# Designing a minibinder against a Streptococcus merionis protein

The target is the PRD domain/PTS system IIA domain-containing protein from Streptococcus merionis.

Target sequence: MRFRSSSQKNFPIYYPMLNQHFNSKEDLLVETSKKLEDEGFVTNKFSESLLERERLGSTEFPLGVAIPHGKPSFVNKTFVAVITLITKIKWYESFVDTIFLVGIAKKDMEWTREIVSNIYRFINDKEELKKLKNKKSNKEVVKILYGKN

Starting binder sequence: MLTAEELQKFFARLFRETAKIAKNSSVDAAEEFLDFHAPVLRQNLSEEEYKKQIEKIKKLIEKAKK

Computed backbone of the complex, before any changes:
């Protein structure tokens, strides 16, 4: 299928937001969701689904990372927003400075494990995470996430 | 790679939160939570140890159904 071939080449869409500042987890989730909504990635209900998911069980991971995610029904285009923070914020029990905000559309749910597994190669390895965080441009972050030099 | 201490803290939280979700929300939500976080365990544990830990958590989810 032409559509599937195109999606696999540059799939998921990585959306970098480097060197950001937010006062709280809630502000980050709401403000980022609004930006994604304005660009057609999600509906206006996506932000509340992120907050509901966090209340259910925190998405924090070791090494200062969080992987918030919302309901597939509110995602129009599958994406991973990659947010780095100038100043760490408290997520649940620890502070984070790197956020992989994930939205997987219903039609793409079979790819969930593959998408998340790619994120995990960067958060289970301090050196790989450091390489990602040291990138200075959106283009370079996107290249490393797709496995390009 | 995670240190043993980092991994142990993460597993303890995963165990606790999965059980809480199963009791207070639903078994389906608990299993989705587990599936989302399980790759950290798989990438930091041997296959044998991973299967043992996942089985422990799944038994906890089943217990919460009752």
């Amino acid at each position: 299928m032409r559509f599937r071939s195109s999606s696999q080449k540059n799939f998921p869409i990585y959306y970098p937001m480097l060197n950001q500042h937010f006062n709280s987890k809630e502000d980050l989730l709401v403000e980022t969701s609004k930006k994604l909504e304005d660009e057609g990635f999600v509906t206006n209900k996506f932000s509340e689904s992120l907050l509901e998911r966090e209340r259910l069980g925190s998405t924090e991971f070791p090494l200062g990372v969080a992987i918030p995610h919302g309901k597939p029904s509110f995602v129009n285009k599958t994406f991973v927003a990659v947010i780095t923070l100038i100043t760490k914020i408290k997520w649940y029990e620890s502070f984070v400075d790197t956020i992989f905000l994930v939205g997987i559309a219903k039609k793409d749910m079979e790819w969930t494990r593959e998408i998340v597994s790619n994120i995990y190669r960067f958060i289970n390895d301090k050196e790989e995470l450091k390489k990602l965080k040291n990138k200075k441009s959106n283009k370079e972050v996107v290249k490393i996430l797709y496995g390009k030099n | 790679m995670l240190t043993a201490e980092e991994l142990q803290k993460f597993f303890a939280r995963l165990f606790r939160e999965t059980a809480k979700i199963a009791k207070n929300s639903s078994v389906d939500a608990a299993e989705e939570f587990l599936d989302f976080h399980a790759p950290v365990l798989r990438q930091n544990l041997s296959e044998e140890e991973y299967k043992k830990q996942i089985e422990k958590i799944k038994k906890l989810i089943e217990k919460a159904k009752k």

All structures and changes in binding described here are computational predictions, not experimental observations.

## Round 1: F10->V and V40->T

The binder's F10, on helix 1, rests against target F61 and P62, while its V40, on helix 2, meets target F61 and Y120. What happens to binding with F10->V and V40->T?

Binding probably deteriorates, so the starting design stays. The mutant cannot be placed on the target with confidence. Both mutations remove nonpolar surface facing target F61, a plausible cause, though their effects can't be separated.

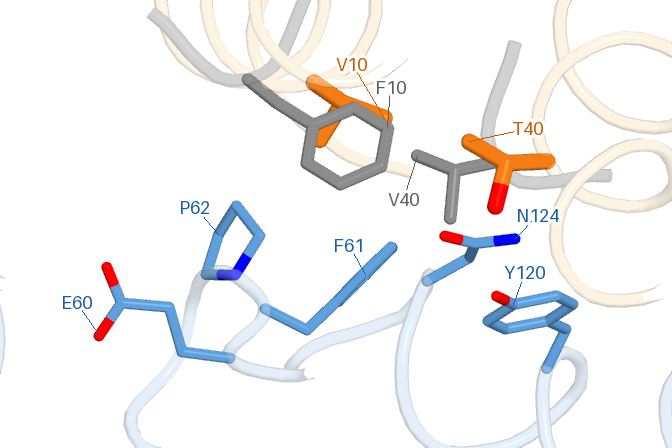
F10->V and V40->T near target F61, P62 and Y120, with old side chains in gray, new ones in orange and target residues in blue. Dashes in these pictures mark polar contacts in a single prediction; only those that persist from model to model count as bonds in the text.

## Round 2: E17->Q and H37->K

Binder E17 only grazes target G57, S58 and Y92, and binder H37 leans on target F61. Could E17->Q and H37->K give a tighter hold?

Yes, a tighter hold is predicted, and this becomes the best design so far. Q17 settles against target Y92, while K37 keeps the F61 contact and hydrogen-bonds to the target backbone at S58 and E60. Lysine may fit because its carbon chain can lie along a ring while its amine reaches backbone oxygens, but either mutation could be responsible.

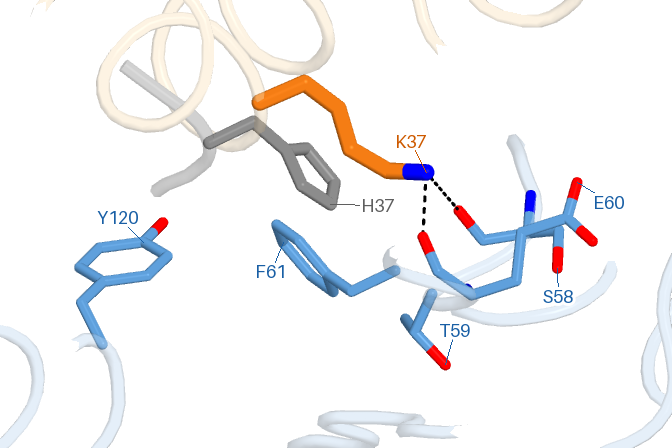
H37->K beside target S58, E60 and F61.

## Round 3: R13->K

On helix 1, R13 now lies against target E60 and E93 and hydrogen-bonds to the latter's backbone. Is binding impaired by R13->K?

No, it's predicted to be preserved, but without a gain R13 stays. K13 forms a salt bridge with target E60, suggesting that one long, positive side chain can stand in for another beside these acids.

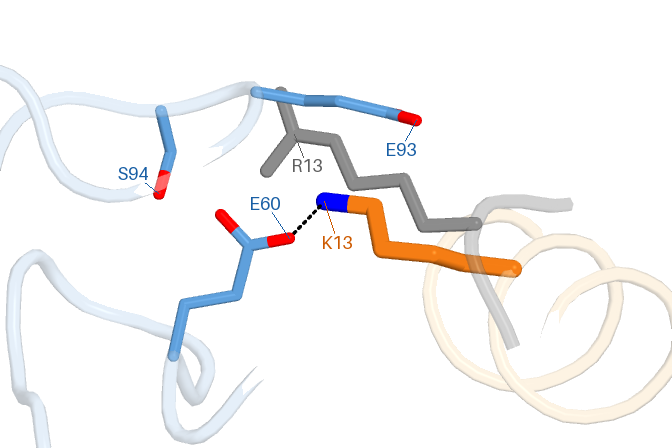
R13->K near target E60 and E93.

## Round 4: F36->L

F36, on helix 2, nestles among target T59, F61, I67 and H69, and its backbone hydrogen-bonds to target Y120. What happens when the binder carries F36->L?

Binding probably weakens, and F36 is retained. Leucine keeps the backbone bond and still touches target F61 and H69, but loses T59 and I67. The larger aromatic ring seems to fill this space more completely.

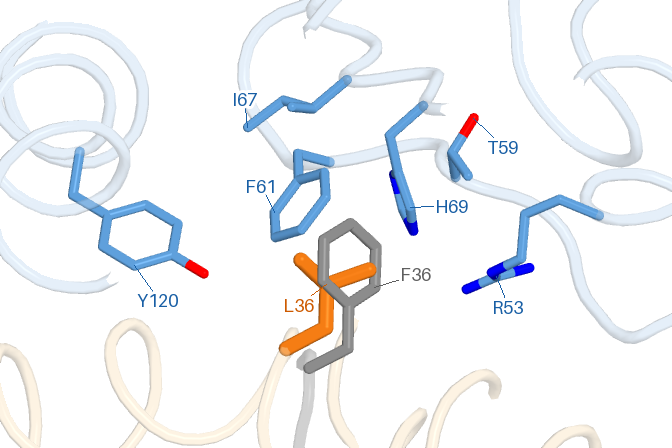
F36->L among target T59, F61, I67, H69 and Y120.

## Round 5: I21->L

I21, on helix 1, makes a hydrophobic contact with target L56. Could I21->L tighten the binder's grip?

No, the modelled grip stays similar, and I21 remains. L21 only brushes target L56, while elsewhere binder F33 gains contact with target S58 and binder F36 loses target I67. The exact shape at position 21 may matter little, at least between these isomers.

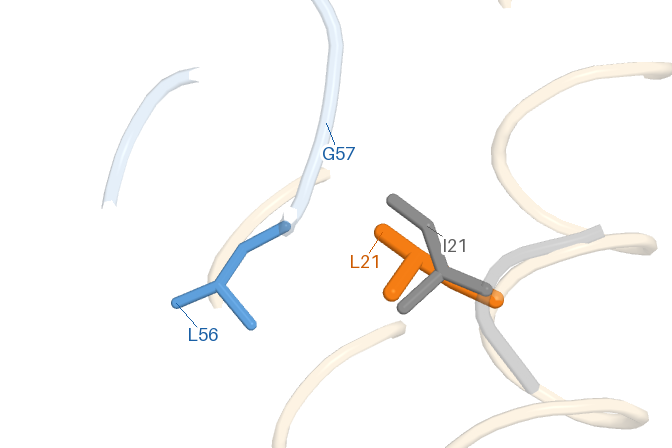
I21->L next to target L56 and G57.

## Round 6: Q17->L and K37->H

Binder Q17 touches target Y92, and binder K37 lies along target F61 while bonding to the backbone of S58 and E60. Does binding suffer with Q17->L and K37->H?

Yes, it's predicted to suffer badly, and neither is kept. No reliable bound arrangement emerges, so the new contacts are unknown. Returning to histidine presumably sacrifices lysine's hydrogen bonds, and leucine may be a poor match for the polar groups around position 17.

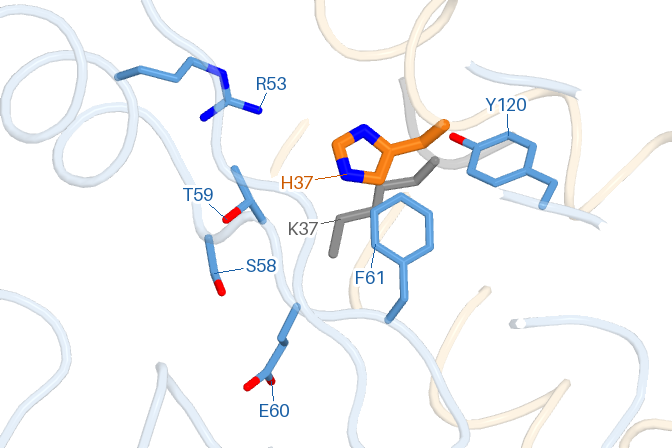
K37->H near target S58, E60 and F61.

## Round 7: F10->M

The ring of binder F10 sits against target F61 and P62. How does binding respond to F10->M?

It probably deteriorates, so F10 stays. Methionine touches the same target residues, so the contacts alone don't explain the loss. A rigid ring may fit the target's phenylalanine and proline better than a flexible chain does.

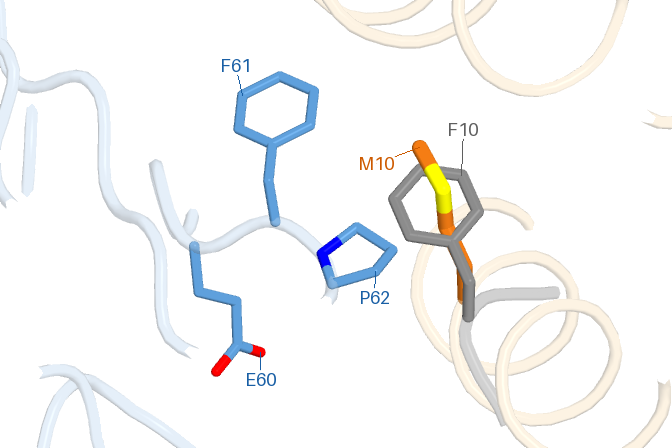
F10->M beside target F61 and P62.

## Round 8: R13->S

Binder R13 still lies across target E60 and E93, bonding to the E93 backbone. Could R13->S strengthen the hold on the target?

Yes, the computed hold is stronger, and S13 joins the best design so far. Serine hydrogen-bonds to target E93. Although the nearby acids would seem to invite a positive charge, a short polar residue may bond here with less crowding or loss of freedom than arginine or lysine.

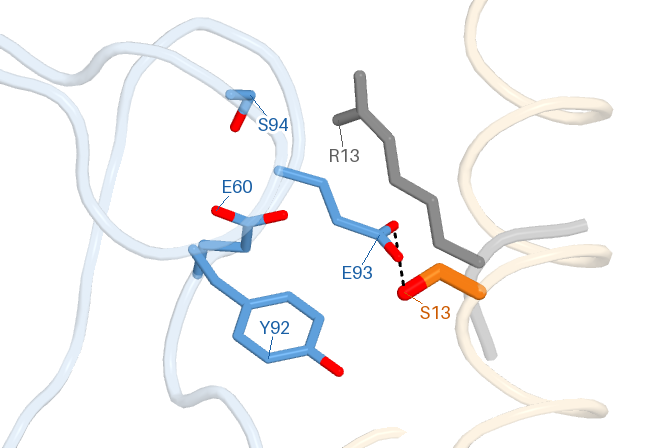
R13->S near target E60, Y92 and E93.

## Round 9: A29->E and F33->I

On helix 2, A29 touches target L56 and F33 covers target G57. Is binding impaired by A29->E and F33->I?

Yes, a large loss is predicted, and both are dropped. E29 still meets target L56, but I33 leaves G57 and only skims target R53 and L56. A branched side chain may cover glycine's exposed backbone less well than a flat ring, and placing a charge beside leucine could add to the cost.

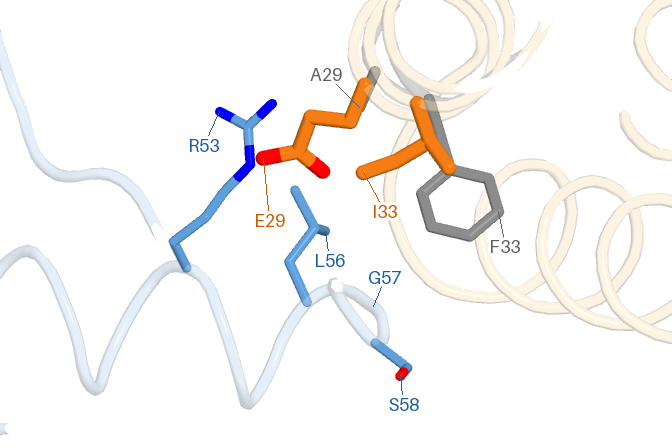
A29->E and F33->I around target R53, L56 and G57.

## Round 10: S13->N and K20->R

Binder S13 hydrogen-bonds to target E93, while K20, further along helix 1, has no lasting contact with the target. What happens to binding with S13->N and K20->R?

Binding probably improves, and both carry forward. N13 hydrogen-bonds to target E60 as well as E93, R20 bonds to the backbone of target L56, and binder F10 regains contact with target F61. The extra reach of either new side chain could explain the gain.

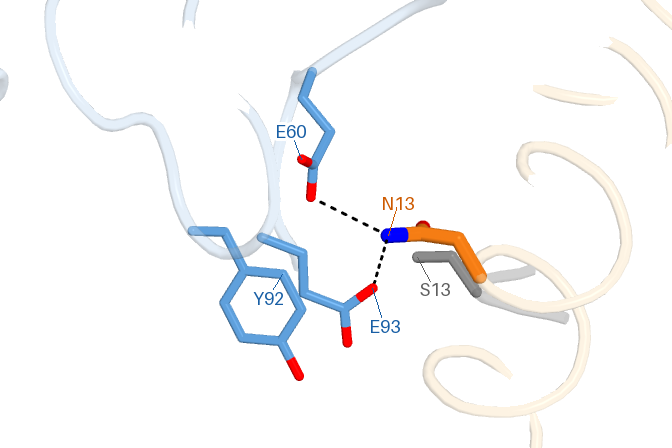
S13->N beside target E60 and E93.

## Round 11: R16->T

R16, on helix 1, forms a salt bridge with target E93. Could R16->T make the binder hold on more tightly?

No, a looser hold is expected, so R16 stays. Threonine finds no stable partner on the target. It is short and uncharged, and the missing salt bridge is the likely reason for the decline.

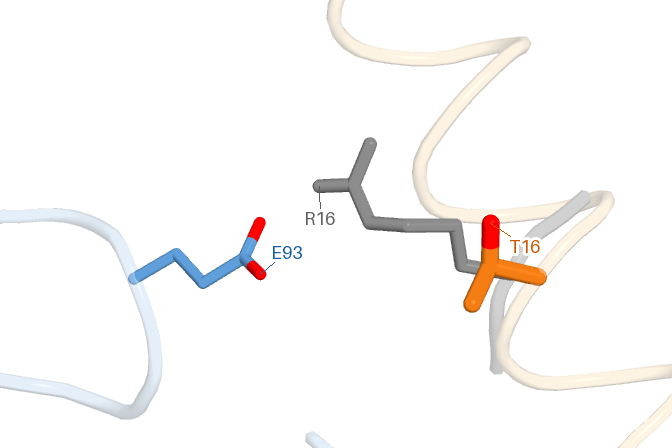
R16->T with target E93.

## Round 12: N13->A and P39->V

Binder N13 bonds to target E60 and E93, and P39, on helix 2, rests on target Y120. Do N13->A and P39->V harm binding?

Yes, predicted binding falls sharply, and the pair is discarded. V39 still contacts target Y120, but A13 hardly reaches target E93, and binder F10, Q17 and A29 each lose some packing. Alanine's inability to form side-chain hydrogen bonds is a likely factor, though replacing proline could also reshape helix 2.

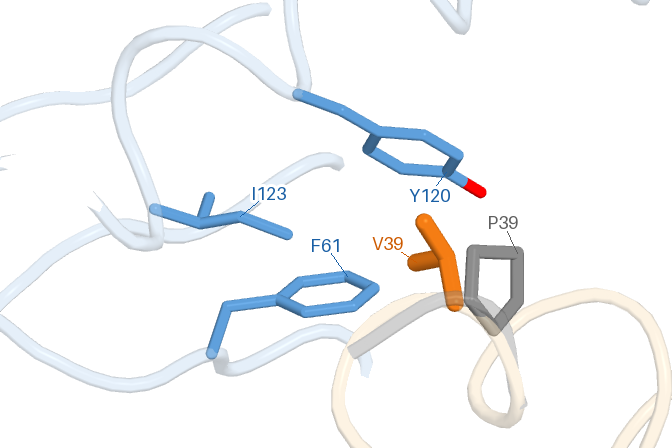
P39->V near target Y120 and I123.

## Round 13: L2->Y and F33->S

L2, in the binder's opening loop, touches target P62 and L63, while binder F33 lies over target G57. What becomes of binding with L2->Y and F33->S?

It probably deteriorates a great deal, and neither mutation survives. Y2 adds contacts with target Y120 and N124, and S33 hydrogen-bonds to target R53. However, the binder shifts, breaking its E6 salt bridge to target K126 and its N13 bonds to target E60 and E93. The new contacts apparently fail to repay those losses.

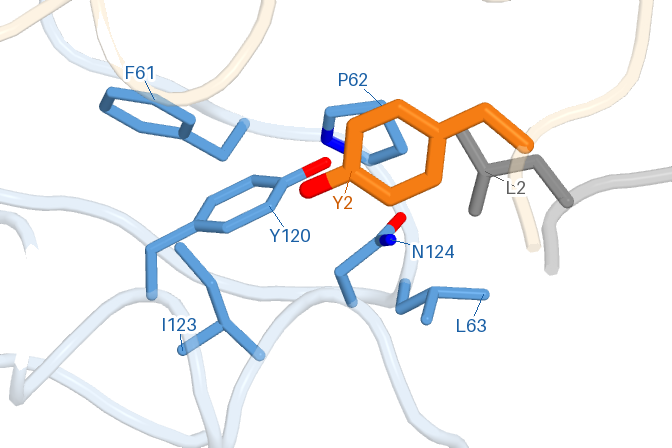
L2->Y among target P62, L63, Y120 and N124.

## Round 14: N13->R and Q17->E

Binder N13 links target E60 and E93. Binder Q17 now sits against target S58 and Y92 and bonds to the S58 backbone. Could N13->R and Q17->E tighten the hold?

No, the predicted hold is far looser, so both amides stay. R13 forms salt bridges with both target acids, while E17 keeps the backbone bond but loses the packing. Arginine's bulk and an added negative charge near those acids may outweigh the bridges.

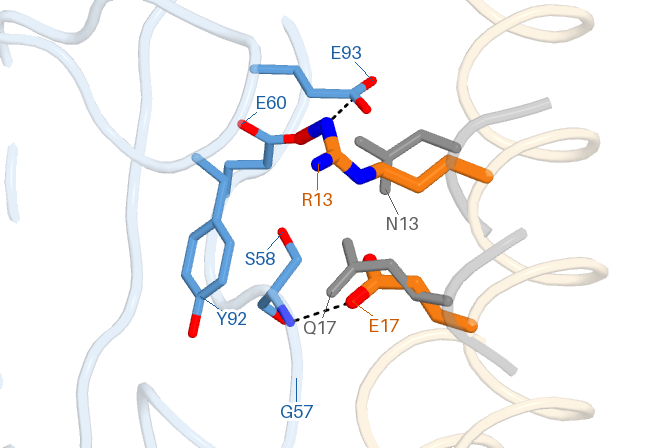
N13->R and Q17->E near target S58, E60, Y92 and E93.

## Round 15: Q17->S and F33->Q

Binder Q17 engages target S58 and Y92, and binder F33 covers the neighboring target G57. Is binding weakened by Q17->S and F33->Q?

Yes, it's expected to be much weaker, and both are rejected. S17 makes no persistent contact, and Q33 only grazes target R53, G57 and S58. Binder R20 and A29 also let go of target L56, suggesting that the pair undermines the fit along this whole stretch.

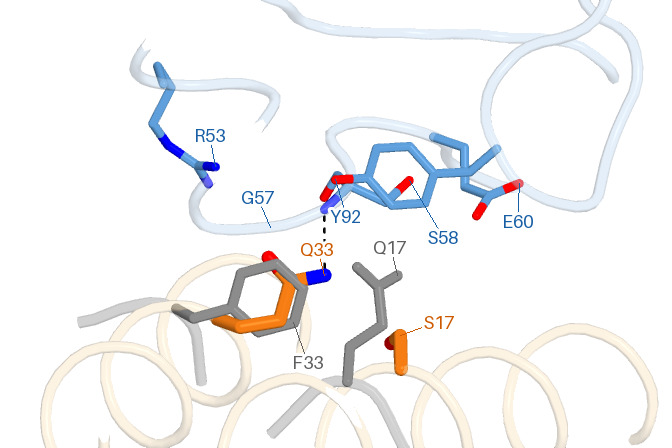
Q17->S and F33->Q around target R53, G57, S58 and Y92.

## Round 16: Q17->R

Binder Q17 fits against target S58 and Y92, with its hydrogen bond to the S58 backbone. What happens when the binder carries Q17->R alone?

Binding probably worsens substantially, and Q17 stays. R17 touches and hydrogen-bonds to target Y92 but gives up S58. The bonds from binder N13 to target E60 and from binder R20 to target L56 also vanish, so arginine may be too long for this network.

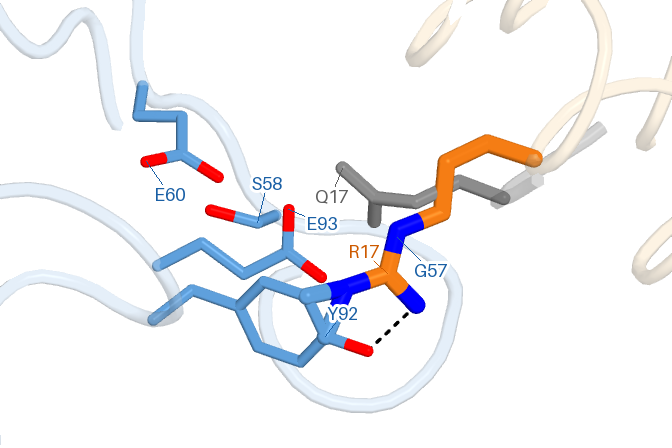
Q17->R beside target S58, E60 and Y92.

## What this target wants from a binder

The best design overall comes from round 10 and is predicted to bind far better than the start, with a confidently modelled interface. Its net mutations are R13->N, E17->Q, K20->R and H37->K.

Final binder sequence: MLTAEELQKFFANLFRQTARIAKNSSVDAAEEFLDFKAPVLRQNLSEEEYKKQIEKIKKLIEKAKK

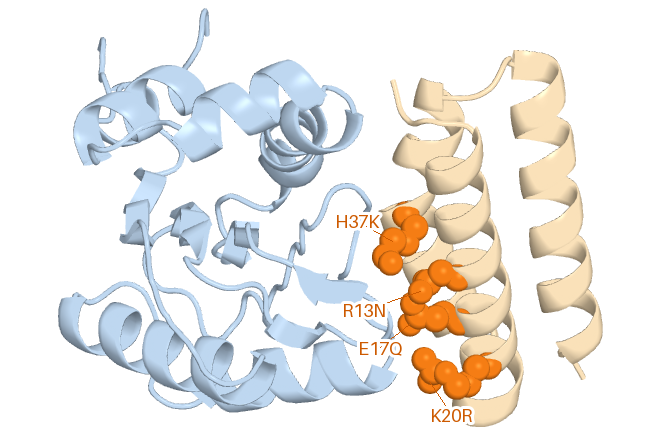
The final complex, with the target in pale blue, the binder in pale orange and side chains that differ from the start as orange spheres.

The predictions favor a hydrophobic center around target F61, with aromatic rings at binder positions 10 and 36, supported by V40 and by P39 against target Y120. Binder F33 over target G57 also looks valuable, although it is only ever replaced alongside another mutation. Binder position 21 accepts isoleucine or leucine.

Around that center, they favor polar side chains of suitable length: a compact hydrogen-bonding residue at binder position 13 and glutamine at 17. The binder's Q17, R20 and K37 all reach the target backbone between L56 and E60, though the separate value of R20 and K37 is untested. Binder R16 supplies a useful positive charge for target E93. At the edge, binder E6 pairs with target K126, and binder M1, Q43 and N44 bond to target N124.

The predictions argue against removing the aromatic rings, losing the salt bridge at position 16 or replacing Q17. They also caution against judging a mutation by its own new contacts, since these can come at the expense of hydrogen bonds elsewhere in the interface.